The target is a 4Fe-4S dicluster domain-containing protein from a Thermoplasmata archaeon.

Target sequence: MRSVDVKVQTEKCTGCRHCFDVCPVNVFVMHIRTEFPDVIDDAEVAAKFQFRAEKSVAEHGPDCILCNACLTECEGSCITIWDDEGKTYQSVYK

Starting antibody Fv, with heavy chain (HC) and light chain (LC) each numbered sequentially: VH: EVQLVESGGGLIQPGGSLRLSCAASGFTFSRNDMSWVRQAPGKGLEWVSVIRLGGTTWYADSVKGRFTISRDNSKNTLYLQMSSLRAEDTAVYYCAREQGNAFAYWGQGTMVTVSS VL: DIQMTQSPFTLSASVGDRVTITCRASQSINDELNWYQQKPGKAPKLLIYAASRLQSGVPSRFSGSESGTDFTLTISSLQPEDFATYYCQQDLYFPRTFGQGTKVEIK

Predicted structure:
């Protein structure tokens, strides 16, 4: 394991932009949801939150500095990080 | 419709090299993480490797240092360069597209046989 | 590496039966458990993701549940097209790992 890996589960991403706003190193890029026509939004997340016009994509995951701020800010709880030591962190929205 | 078509399988001697290709269509290839999964004849499924949309790669320990996953977004093609092949690498190799973290779409597979 | 232990390895059933397949993870994987169906000579097909979420196009007779590190795939009323091999797979940790498979046979 040589670099940090970050992934967004697109079906759970509400487009809240919180991960994009909080990331100090710009791991995440926001895209308009019409670019994801075959993604069906997760029904359990849809029961709690409105899905917006965008989806987050972790295009620059290797730039992650492991601050973990995005993990508590993601309202869809859709972010997972695998660090350079093999540890796994999954988002929990609070 | 999502389609994944593997090619490049065949019979090879131990120690040989082979490059597999997976032609993708029906989705935005550059925005999707792609994996190789293999299945030895009569056996279960084994994950081999993943390449993230951003270029990060992971490998199963059994193939590290011998296999290289790569992608060409301009050709909508995923590759697996295999070298130092062993008999235990004999399998059907599947290309898979991840949705979330799951292998939601699979090709039909290409057979690699490593035999003296 | 996370071991995924499926049971049973082979299951004989009749059309209309309720079929239950279990999968145990060697440590916590949260809900990051997937179920696949594979017919002879074909690629696997995703049935269930995130332990309990039905993949698009999969019949509602398939369901998944979890309790701790134990995961269950249920077919409420087995159909002729459901005779196949079923695999669980965890996707929280690298390497991704599959269970050994459960073959569901007619009879």
């Amino acid at each position: 394991m040589r670099s940090v890996d970050v992934k967004v589960q697109t079906e759970k991403c509400t487009g809240c932009r919180h991960c994009f706003d909080v990331c100090p190193v710009n791991v995440f890029v926001m895209h308009i949801r019409t670019e994801f026509p075959d993604v069906i939004d997760d029904a359990e997340v849809a029961a709690k939150f409105q899905f917006r016009a965008e989806k987050s994509v972790a295009e620059h995951g290797p730039d992650c500095i492991l601050c973990n701020a995005c993990l508590t800010e993601c309202e869809g709880s859709c972010i997972t990080i695998w660090d350079d030591e093999g540890k796994t962190y999954q988002s929990v929205y609070k | 419709e999502v389609q994944l078509v593997e090619s490049g399988g065949g019979l090879i001697q131990p120690g040989g090299s082979l490059r597999l290709s997976c032609a993708a269509s029906g989705f935005t290839f550059s925005r999707n993480d792609m994996s190789w999964v293999r299945q030895a004849p009569g056996k279960g499924l084994e994950w081999v490797s993943v390449i993230r949309l951003g270029g990060t790669t992971w490998y199963a320990d059994s193939v590290k240092g011998r296999f290289t996953i790569s992608r060409d977004n301009s050709k909508n093609t995923l590759y697996l360069q295999m070298s130092s092949l062993r008999a235990e690498d004999t399998a059907v190799y599947y290309c898979a597209r991840e949705q979330g973290n799951a292998f939601a779409y699979w090709g039909q597979g290409t057979m690699v046989t490593v035999s003296s | 590496d996370i071991q995924m232990t499926q049971s049973p390895f082979t299951l004989s059933a009749s059309v209309g039966d309720r079929v239950t397949i279990t999968c145990r993870a060697s440590q916590s994987i949260n809900d990051e458990l997937n179920w696949y169906q594979q017919k002879p000579g074909k690629a696997p097909k995703l049935l269930i993701y995130a332990a309990s979420r039905l993949q698009s196009g999969v019949p509602s007779r398939f369901s998944g549940s979890e309790s701790g590190t134990d995961f269950t795939l249920t077919i409420s009323s087995l159909q002729p097209e459901d005779f196949a091999t079923y695999y669980c797979q965890q996707d929280l940790y690298f390497p991704r790992t599959f269970g050994q498979g459960t073959k569901v046979e007619i009879k």

All structures and effects here are computed by comparing predicted interfaces, and none is measured.

## Variant 1

Problem: HC Gln99 (CDR-H3) grazes target Glu11, LC Asn30 (CDR-L1) hydrogen-bonds to target Gln90, and LC Arg53 (CDR-L2) forms salt bridges with target Asp42 and Glu44. Claim: HC Gln99Asn + LC Asn30Asp + LC Arg53Tyr is a better predicted binder than the parent sequence, the best design so far. Agree or disagree?

Solution: Disagree; it is predicted to bind worse. LC Tyr53 rests against target Asp42 without the salt bridges, and both hydrogen bonds to target Gln90 disappear. These losses probably outweigh a new salt bridge from LC Asp31 to target Lys12.

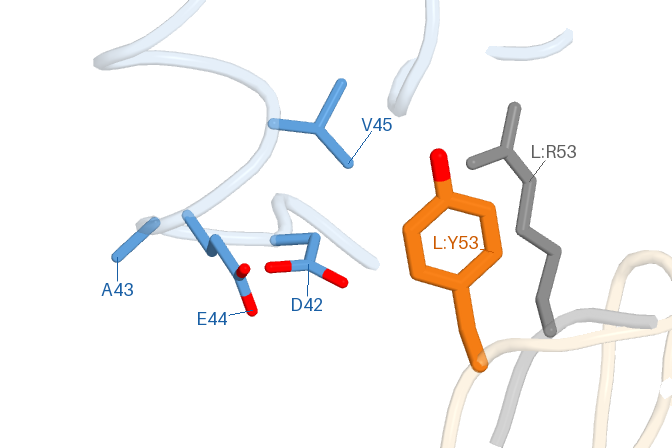
LC Arg53Tyr near target Asp42 and Glu44, with the old side chain gray, the new one orange and target residues blue. Dashes in these pictures mark polar contacts in a single prediction; some don't hold up in repeat predictions, and the text doesn't count them.

## Variant 2

Problem: HC Arg52 (CDR-H2) pairs with target Asp5 and lies against target Trp82 and the like-charged Lys7. LC Phe94 (CDR-L3) also contacts that tryptophan. How does HC Arg52Tyr + LC Phe94Lys affect predicted recognition?

Solution: Recognition suffers greatly. No reliable complex is predicted, so contacts cannot explain the result.

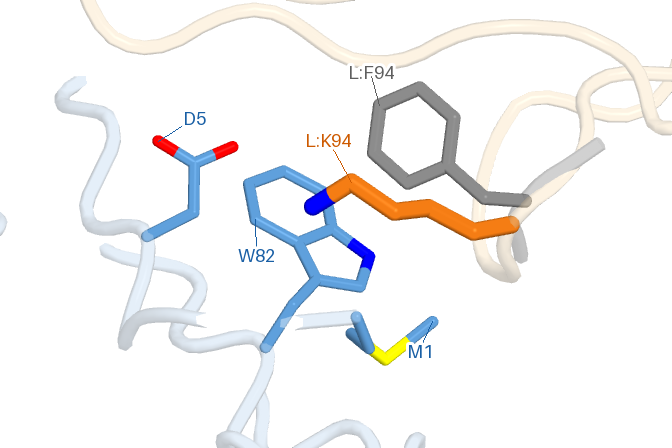
LC Phe94Lys, overlaid on the parent's pose, near target Asp5 and Trp82.

## Variant 3

Problem: HC Arg52 contacts target Asp5, Lys7 and Trp82, while LC Tyr93 (CDR-L3) leans on target Thr88. Is HC Arg52Gly + LC Tyr93Arg expected to hold on as well as before?

Solution: No, far less well. HC Gly52 scarcely reaches target Asp5, which also loses its hydrogen bond from HC Trp58. LC Arg93 lies against target Lys87. Reduced support for the target's aspartate and the meeting of two positive side chains may both contribute.

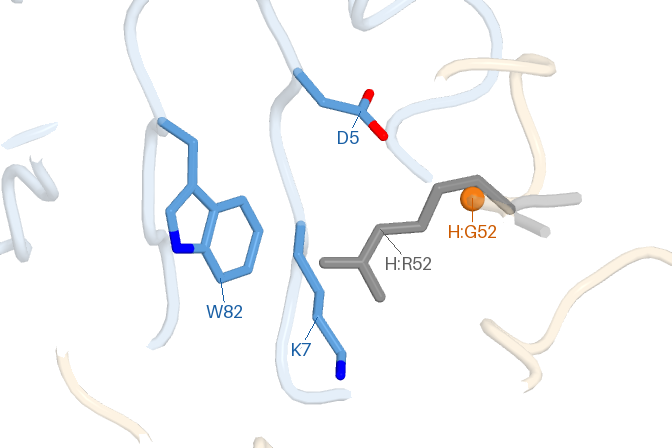
HC Arg52Gly near target Asp5, Lys7 and Trp82.

## Variant 4

Problem: HC Asp33 (CDR-H1) and HC Arg97 (CDR-H3) form salt bridges with target Lys7 and Asp38, respectively. HC Leu53 (CDR-H2) sits against target Val57 and Glu59. Which has stronger predicted binding, HC Asp33Gln + HC Leu53Tyr + HC Arg97Phe or the parent sequence?

Solution: The parent, by far. The variant has no dependable pose. Removing two charge pairs is a plausible cause, though the bulkier tyrosine could also matter.

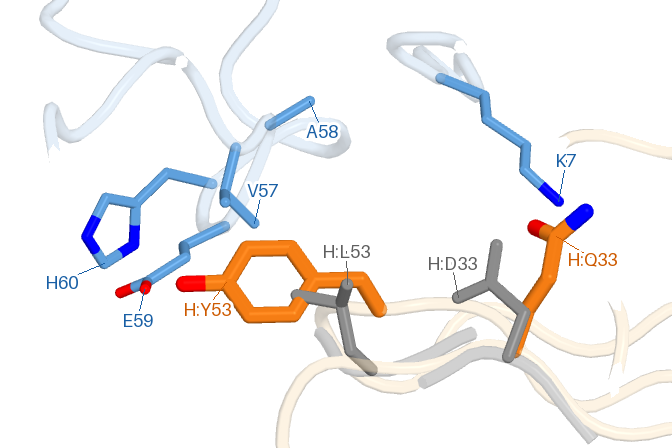
HC Leu53Tyr + HC Asp33Gln, overlaid on the parent's pose, near target Lys7, Val57 and Glu59.

## Variant 5

Problem: HC Arg31 (CDR-H1) hydrogen-bonds to target His31, pairs with target Glu35 and rests on target Phe36. LC Phe94 contacts target Trp82. True or false: HC Arg31Gly + LC Phe94Tyr changes predicted binding very little.

Solution: False; predicted binding deteriorates. LC Tyr94 keeps the tryptophan contact, but HC Gly31 makes no lasting contact, so the vacated patch is the likelier cause.

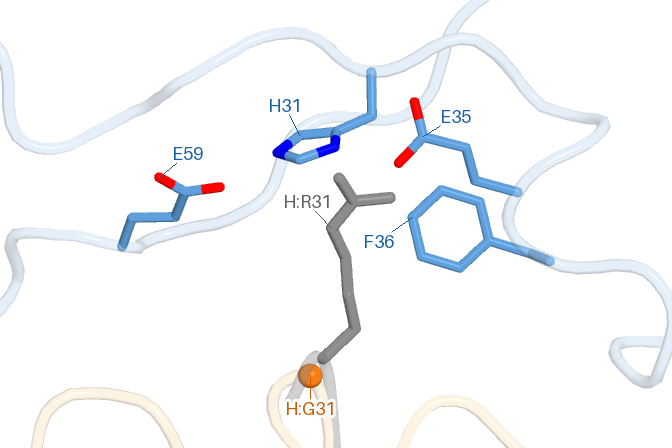
HC Arg31Gly near target His31, Glu35 and Phe36.

## Variant 6

Problem: HC Thr56 (CDR-H2) touches target Asp5, and HC Asn101 (CDR-H3) touches target Gln9. Rate HC Thr56Arg + HC Asn101Gln as positive, negative or null for predicted affinity.

Solution: Null, most likely, and the parent sequence stays. HC Arg56 adds hydrogen bonds to target Ser3, and HC Gln101 also reaches target Lys7 and Trp82. The cost of ordering longer side chains may offset these gains.

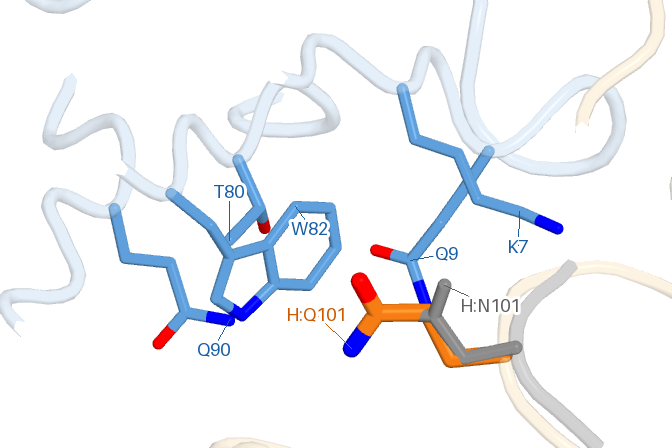
HC Asn101Gln near target Lys7, Gln9 and Trp82.

## Variant 7

Problem: In CDR-H3, HC Glu98 forms a salt bridge with target Lys7, and the HC Gly100 backbone hydrogen-bonds to the same residue. LC Asp91 (CDR-L3) has no consistent contact. Claim: HC Glu98Arg + HC Gly100Asp + LC Asp91Asn improves predicted binding. Agree or disagree?

Solution: Disagree; it is predicted to bind far worse, with no credible pose. Arginine may repel the target's lysine, and replacing glycine may strain the loop.

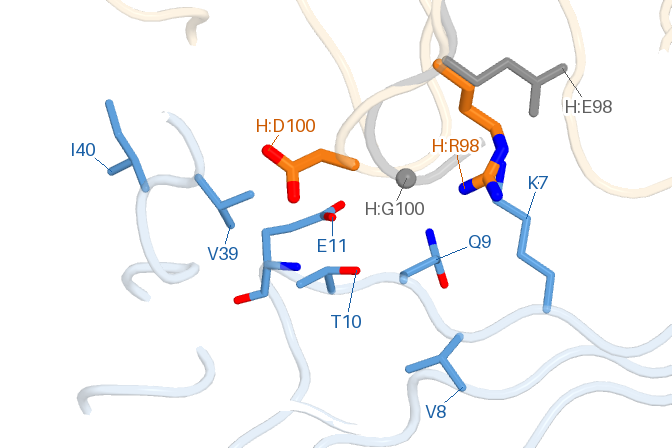
HC Glu98Arg + HC Gly100Asp, overlaid on the parent's pose, near target Lys7, Gln9 and Glu11.

## Variant 8

Problem: HC Arg31 contacts target His31, Glu35 and Phe36. HC Arg52 pairs with target Asp5, close to target Lys7. What does HC Arg31Phe + HC Arg52Thr do to predicted recognition?

Solution: Recognition improves, and this becomes the parent sequence. HC Phe31 covers the same patch plus target Val57. HC Thr52 and HC Thr56 hydrogen-bond to target Asp5 as HC Trp58 lets its bond go, and HC Thr28 bonds to the target Glu35 backbone. Broader nonpolar contact and less repulsion from target Lys7 may both help, despite two lost salt bridges.

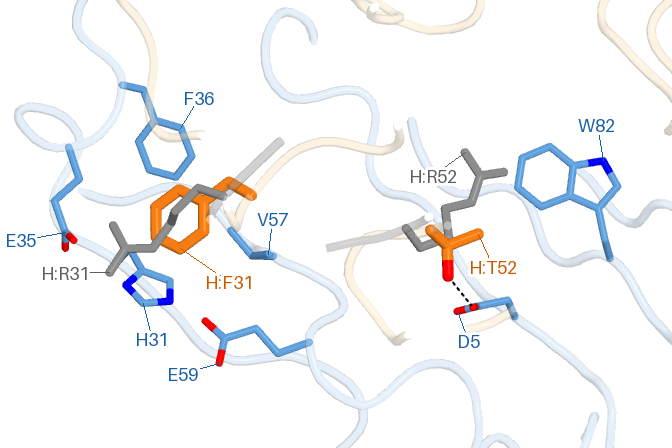
HC Arg31Phe + HC Arg52Thr near target Asp5, His31, Phe36 and Val57.

## Variant 9

Problem: LC Arg53 pairs with target Asp42 and Glu44. LC Leu92 (CDR-L3) lies against target Thr88 and Gln90, with backbone hydrogen bonds to target Trp82 and Thr88. LC Phe94 contacts target Trp82. Is LC Arg53Lys + LC Leu92Phe + LC Phe94Tyr expected to hold on as well as before?

Solution: Yes, and even better, so all three edits enter the parent sequence. LC Lys53 keeps only the bridge to target Glu44, while LC Phe92 and LC Tyr94 retain their predecessors' partners. The rings may fit more snugly, but the contacts do not explain the gain.

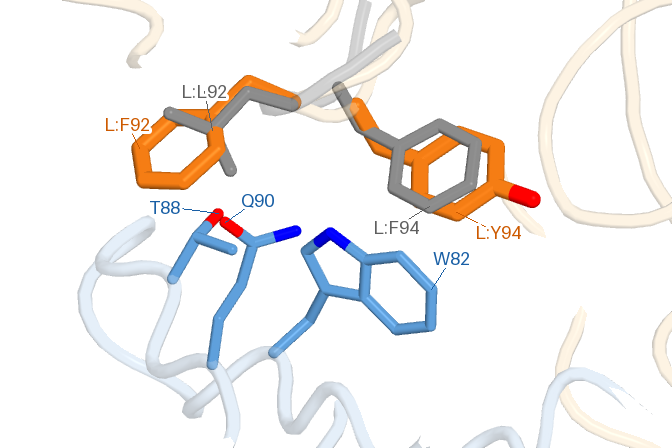
LC Leu92Phe + LC Phe94Tyr near target Trp82, Thr88 and Gln90.

## Variant 10

Problem: HC Phe27 (CDR-H1) touches target Asp38, HC Phe31 covers the patch around target Phe36, and HC Trp58 (CDR-H2) spans target Ser3, Asp5 and Trp82. Rank HC Phe27Leu + HC Phe31Tyr + HC Trp58Tyr against the parent sequence for predicted binding.

Solution: The parent appears much stronger. HC Tyr31 adds hydrogen bonds to target His31 and Glu35, but HC Leu27 hardly reaches its partner and HC Tyr58 keeps only target Asp5. That aspartate gains a bond from LC Tyr94, loses those from both HC threonines and now lies near the like-charged HC Asp33. Thinner packing and this rearrangement probably hurt.

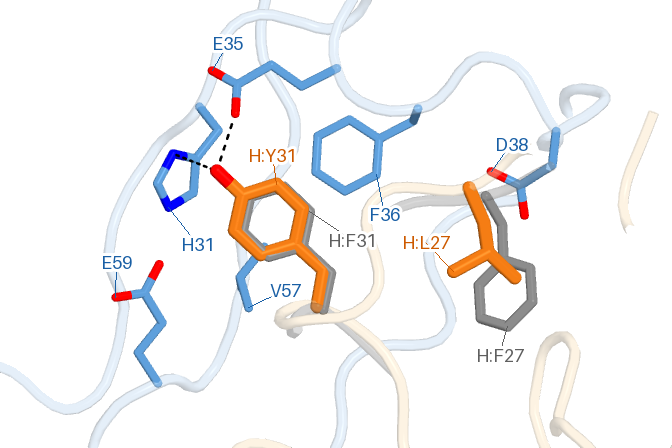
HC Phe31Tyr + HC Phe27Leu near target His31, Glu35, Phe36 and Asp38.

## Variant 11

Problem: HC Arg97 pairs with target Asp38, while HC Asn101 hydrogen-bonds to target Lys7 and touches target Gln9. True or false: HC Arg97His + HC Asn101Asp leaves predicted binding nearly unchanged.

Solution: False; predicted binding deteriorates sharply. HC Asp101 gains a salt bridge to target Lys7, but the HC Gly100 backbone bond shifts from that lysine to target Gln9. The shorter, mostly neutral HC His97 only brushes target Asp38, and that lost charge pair is a likely contributor.

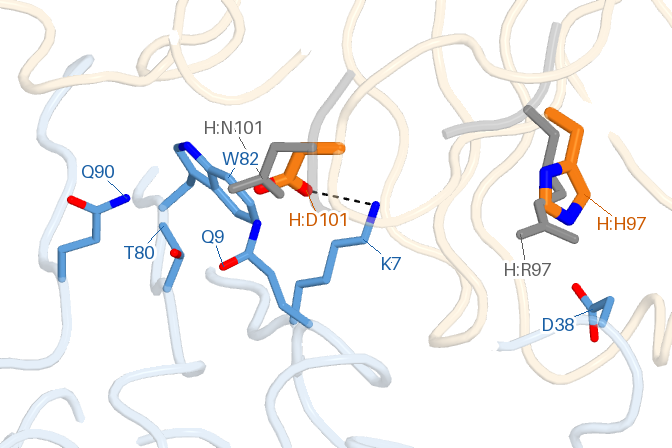
HC Asn101Asp + HC Arg97His near target Lys7, Gln9 and Asp38.

## Variant 12

Problem: HC Phe31 covers target His31, Glu35, Phe36 and Val57. LC Glu32 (CDR-L1) hydrogen-bonds to target Gln90, and LC Tyr94 contacts target Trp82. Is HC Phe31Arg + LC Glu32Lys + LC Tyr94Phe positive, negative or null for predicted affinity?

Solution: Strongly negative, most likely. HC Arg31 regains its salt bridge but loses target Val57, while LC Phe94 keeps the tryptophan contact. LC Lys32 gives up target Gln90 and sits near target Lys12, so repulsion may compound the cost of the two reversions.

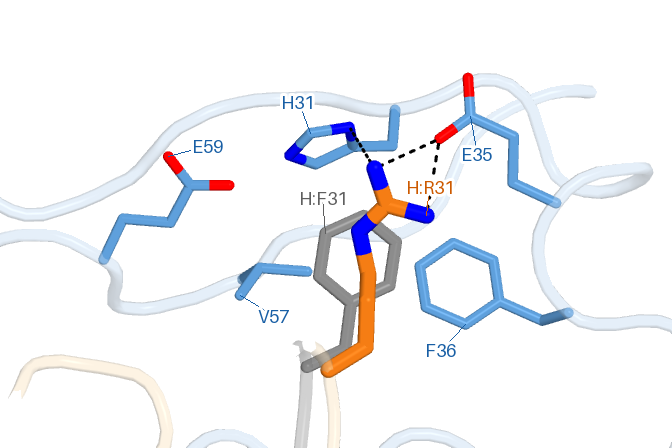
HC Phe31Arg near target His31, Glu35, Phe36 and Val57.

## Variant 13

Problem: HC Thr28 (CDR-H1) hydrogen-bonds to the target Glu35 backbone, and HC Asp33 now only skims target Lys7. Claim: HC Thr28Glu + HC Asp33Asn is a better predicted binder than the parent sequence. Agree or disagree?

Solution: Disagree; it is predicted to bind much worse. HC Glu28 loses the hydrogen bond and may be repelled by the target's glutamate. HC Asn33 remains marginal, though it could forfeit a longer-range attraction to target Lys7.

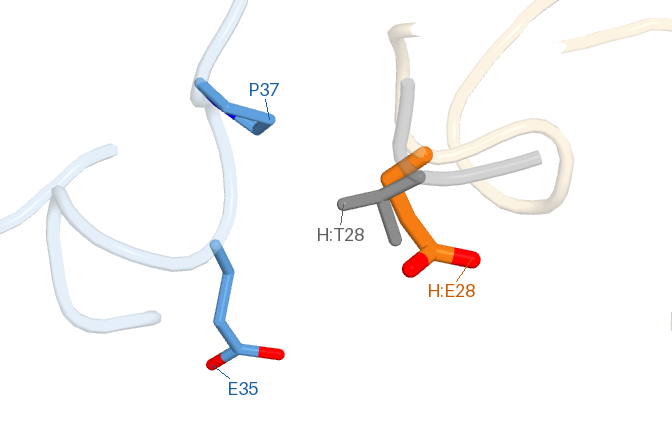
HC Thr28Glu near target Glu35 and Pro37.

## Variant 14

Problem: HC Gln99 grazes target Glu11, and LC Tyr94 rests on target Trp82. How does HC Gln99His + LC Tyr94Ile affect predicted recognition?

Solution: Recognition suffers. Both new residues keep the same partners, but the HC Gly100 backbone loses its hydrogen bond to target Glu11. The loop may shift, or isoleucine may suit the tryptophan less well than a ring does.

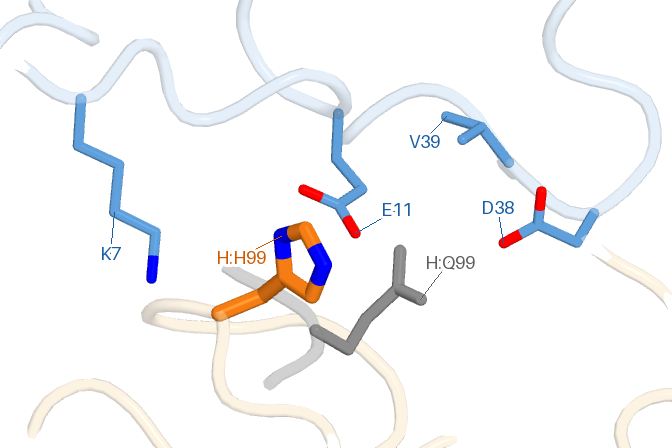
HC Gln99His near target Lys7, Glu11 and Asp38.

## Variant 15

Problem: HC Gly54 (CDR-H2) lightly touches target Glu59 and Pro62. LC Phe92 lies against target Thr88 and Gln90, with backbone bonds to target Trp82 and Thr88. Is HC Gly54Phe + LC Phe92Arg expected to hold on as well as before?

Solution: No, far less well. HC Phe54 contacts target Asp5, Glu59, Gly61 and Pro62, but HC Thr52 loses its hydrogen bond and HC Leu53 its packing, suggesting that the ring displaces the loop. LC Arg92 keeps only the backbone bond to target Trp82.

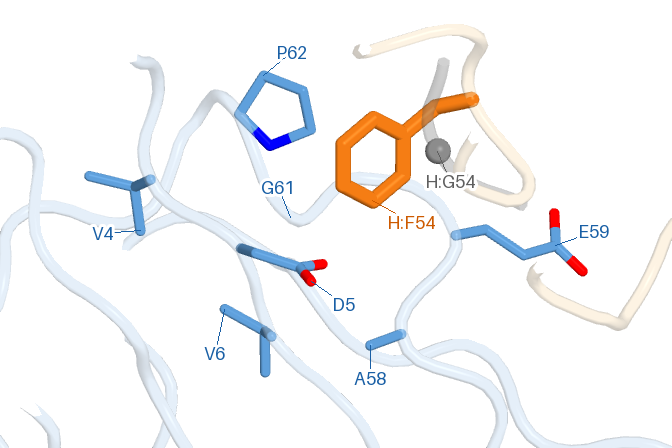
HC Gly54Phe near target Asp5, Glu59 and Pro62.

## What the predictions favor

The best design is variant 9, carrying HC Arg31Phe + HC Arg52Thr + LC Arg53Lys + LC Leu92Phe + LC Phe94Tyr. It has a confidently modelled interface and far better predicted binding than the start.

Final sequence: VH: EVQLVESGGGLIQPGGSLRLSCAASGFTFSFNDMSWVRQAPGKGLEWVSVITLGGTTWYADSVKGRFTISRDNSKNTLYLQMSSLRAEDTAVYYCAREQGNAFAYWGQGTMVTVSS VL: DIQMTQSPFTLSASVGDRVTITCRASQSINDELNWYQQKPGKAPKLLIYAASKLQSGVPSRFSGSESGTDFTLTISSLQPEDFATYYCQQDFYYPRTFGQGTKVEIK

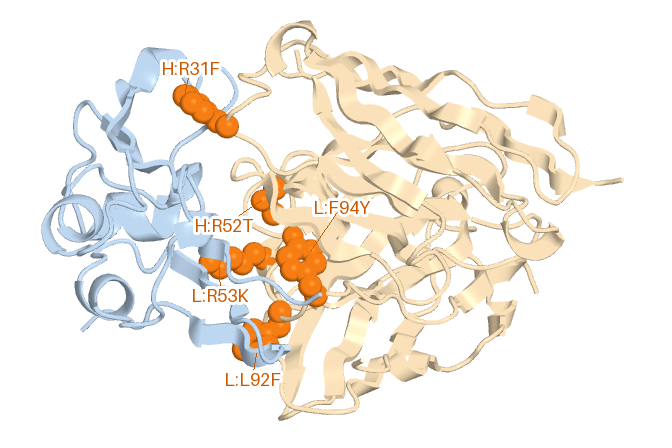
The final complex, with the target pale blue, the binder pale orange and side chains that differ from the start as orange spheres.

Because edits always come in groups, each preference is an inference. The predictions favor aromatic side chains over the target's His31, Phe36 and Val57 patch (HC Phe31), beside target Trp82 (HC Trp58, LC Tyr94) and along target Thr88 (LC Phe92, LC Tyr93). They favor small hydroxyl side chains at target Asp5 (HC Thr52, HC Thr56) and the target Glu35 backbone (HC Thr28), and hydrogen-bonding partners for target Gln90 (LC Asn30, LC Glu32).

Charges fare best when complementary: HC Glu98 at target Lys7, HC Arg97 at target Asp38 and LC Lys53 at target Glu44. The predictions argue against like charges near target Lys7, Lys12, Glu35 or Lys87, against reducing HC 31 or HC 52 to glycine, and against replacing HC Gly54 or HC Gly100 with larger residues. Added contacts do not appear to make up for disrupting established ones.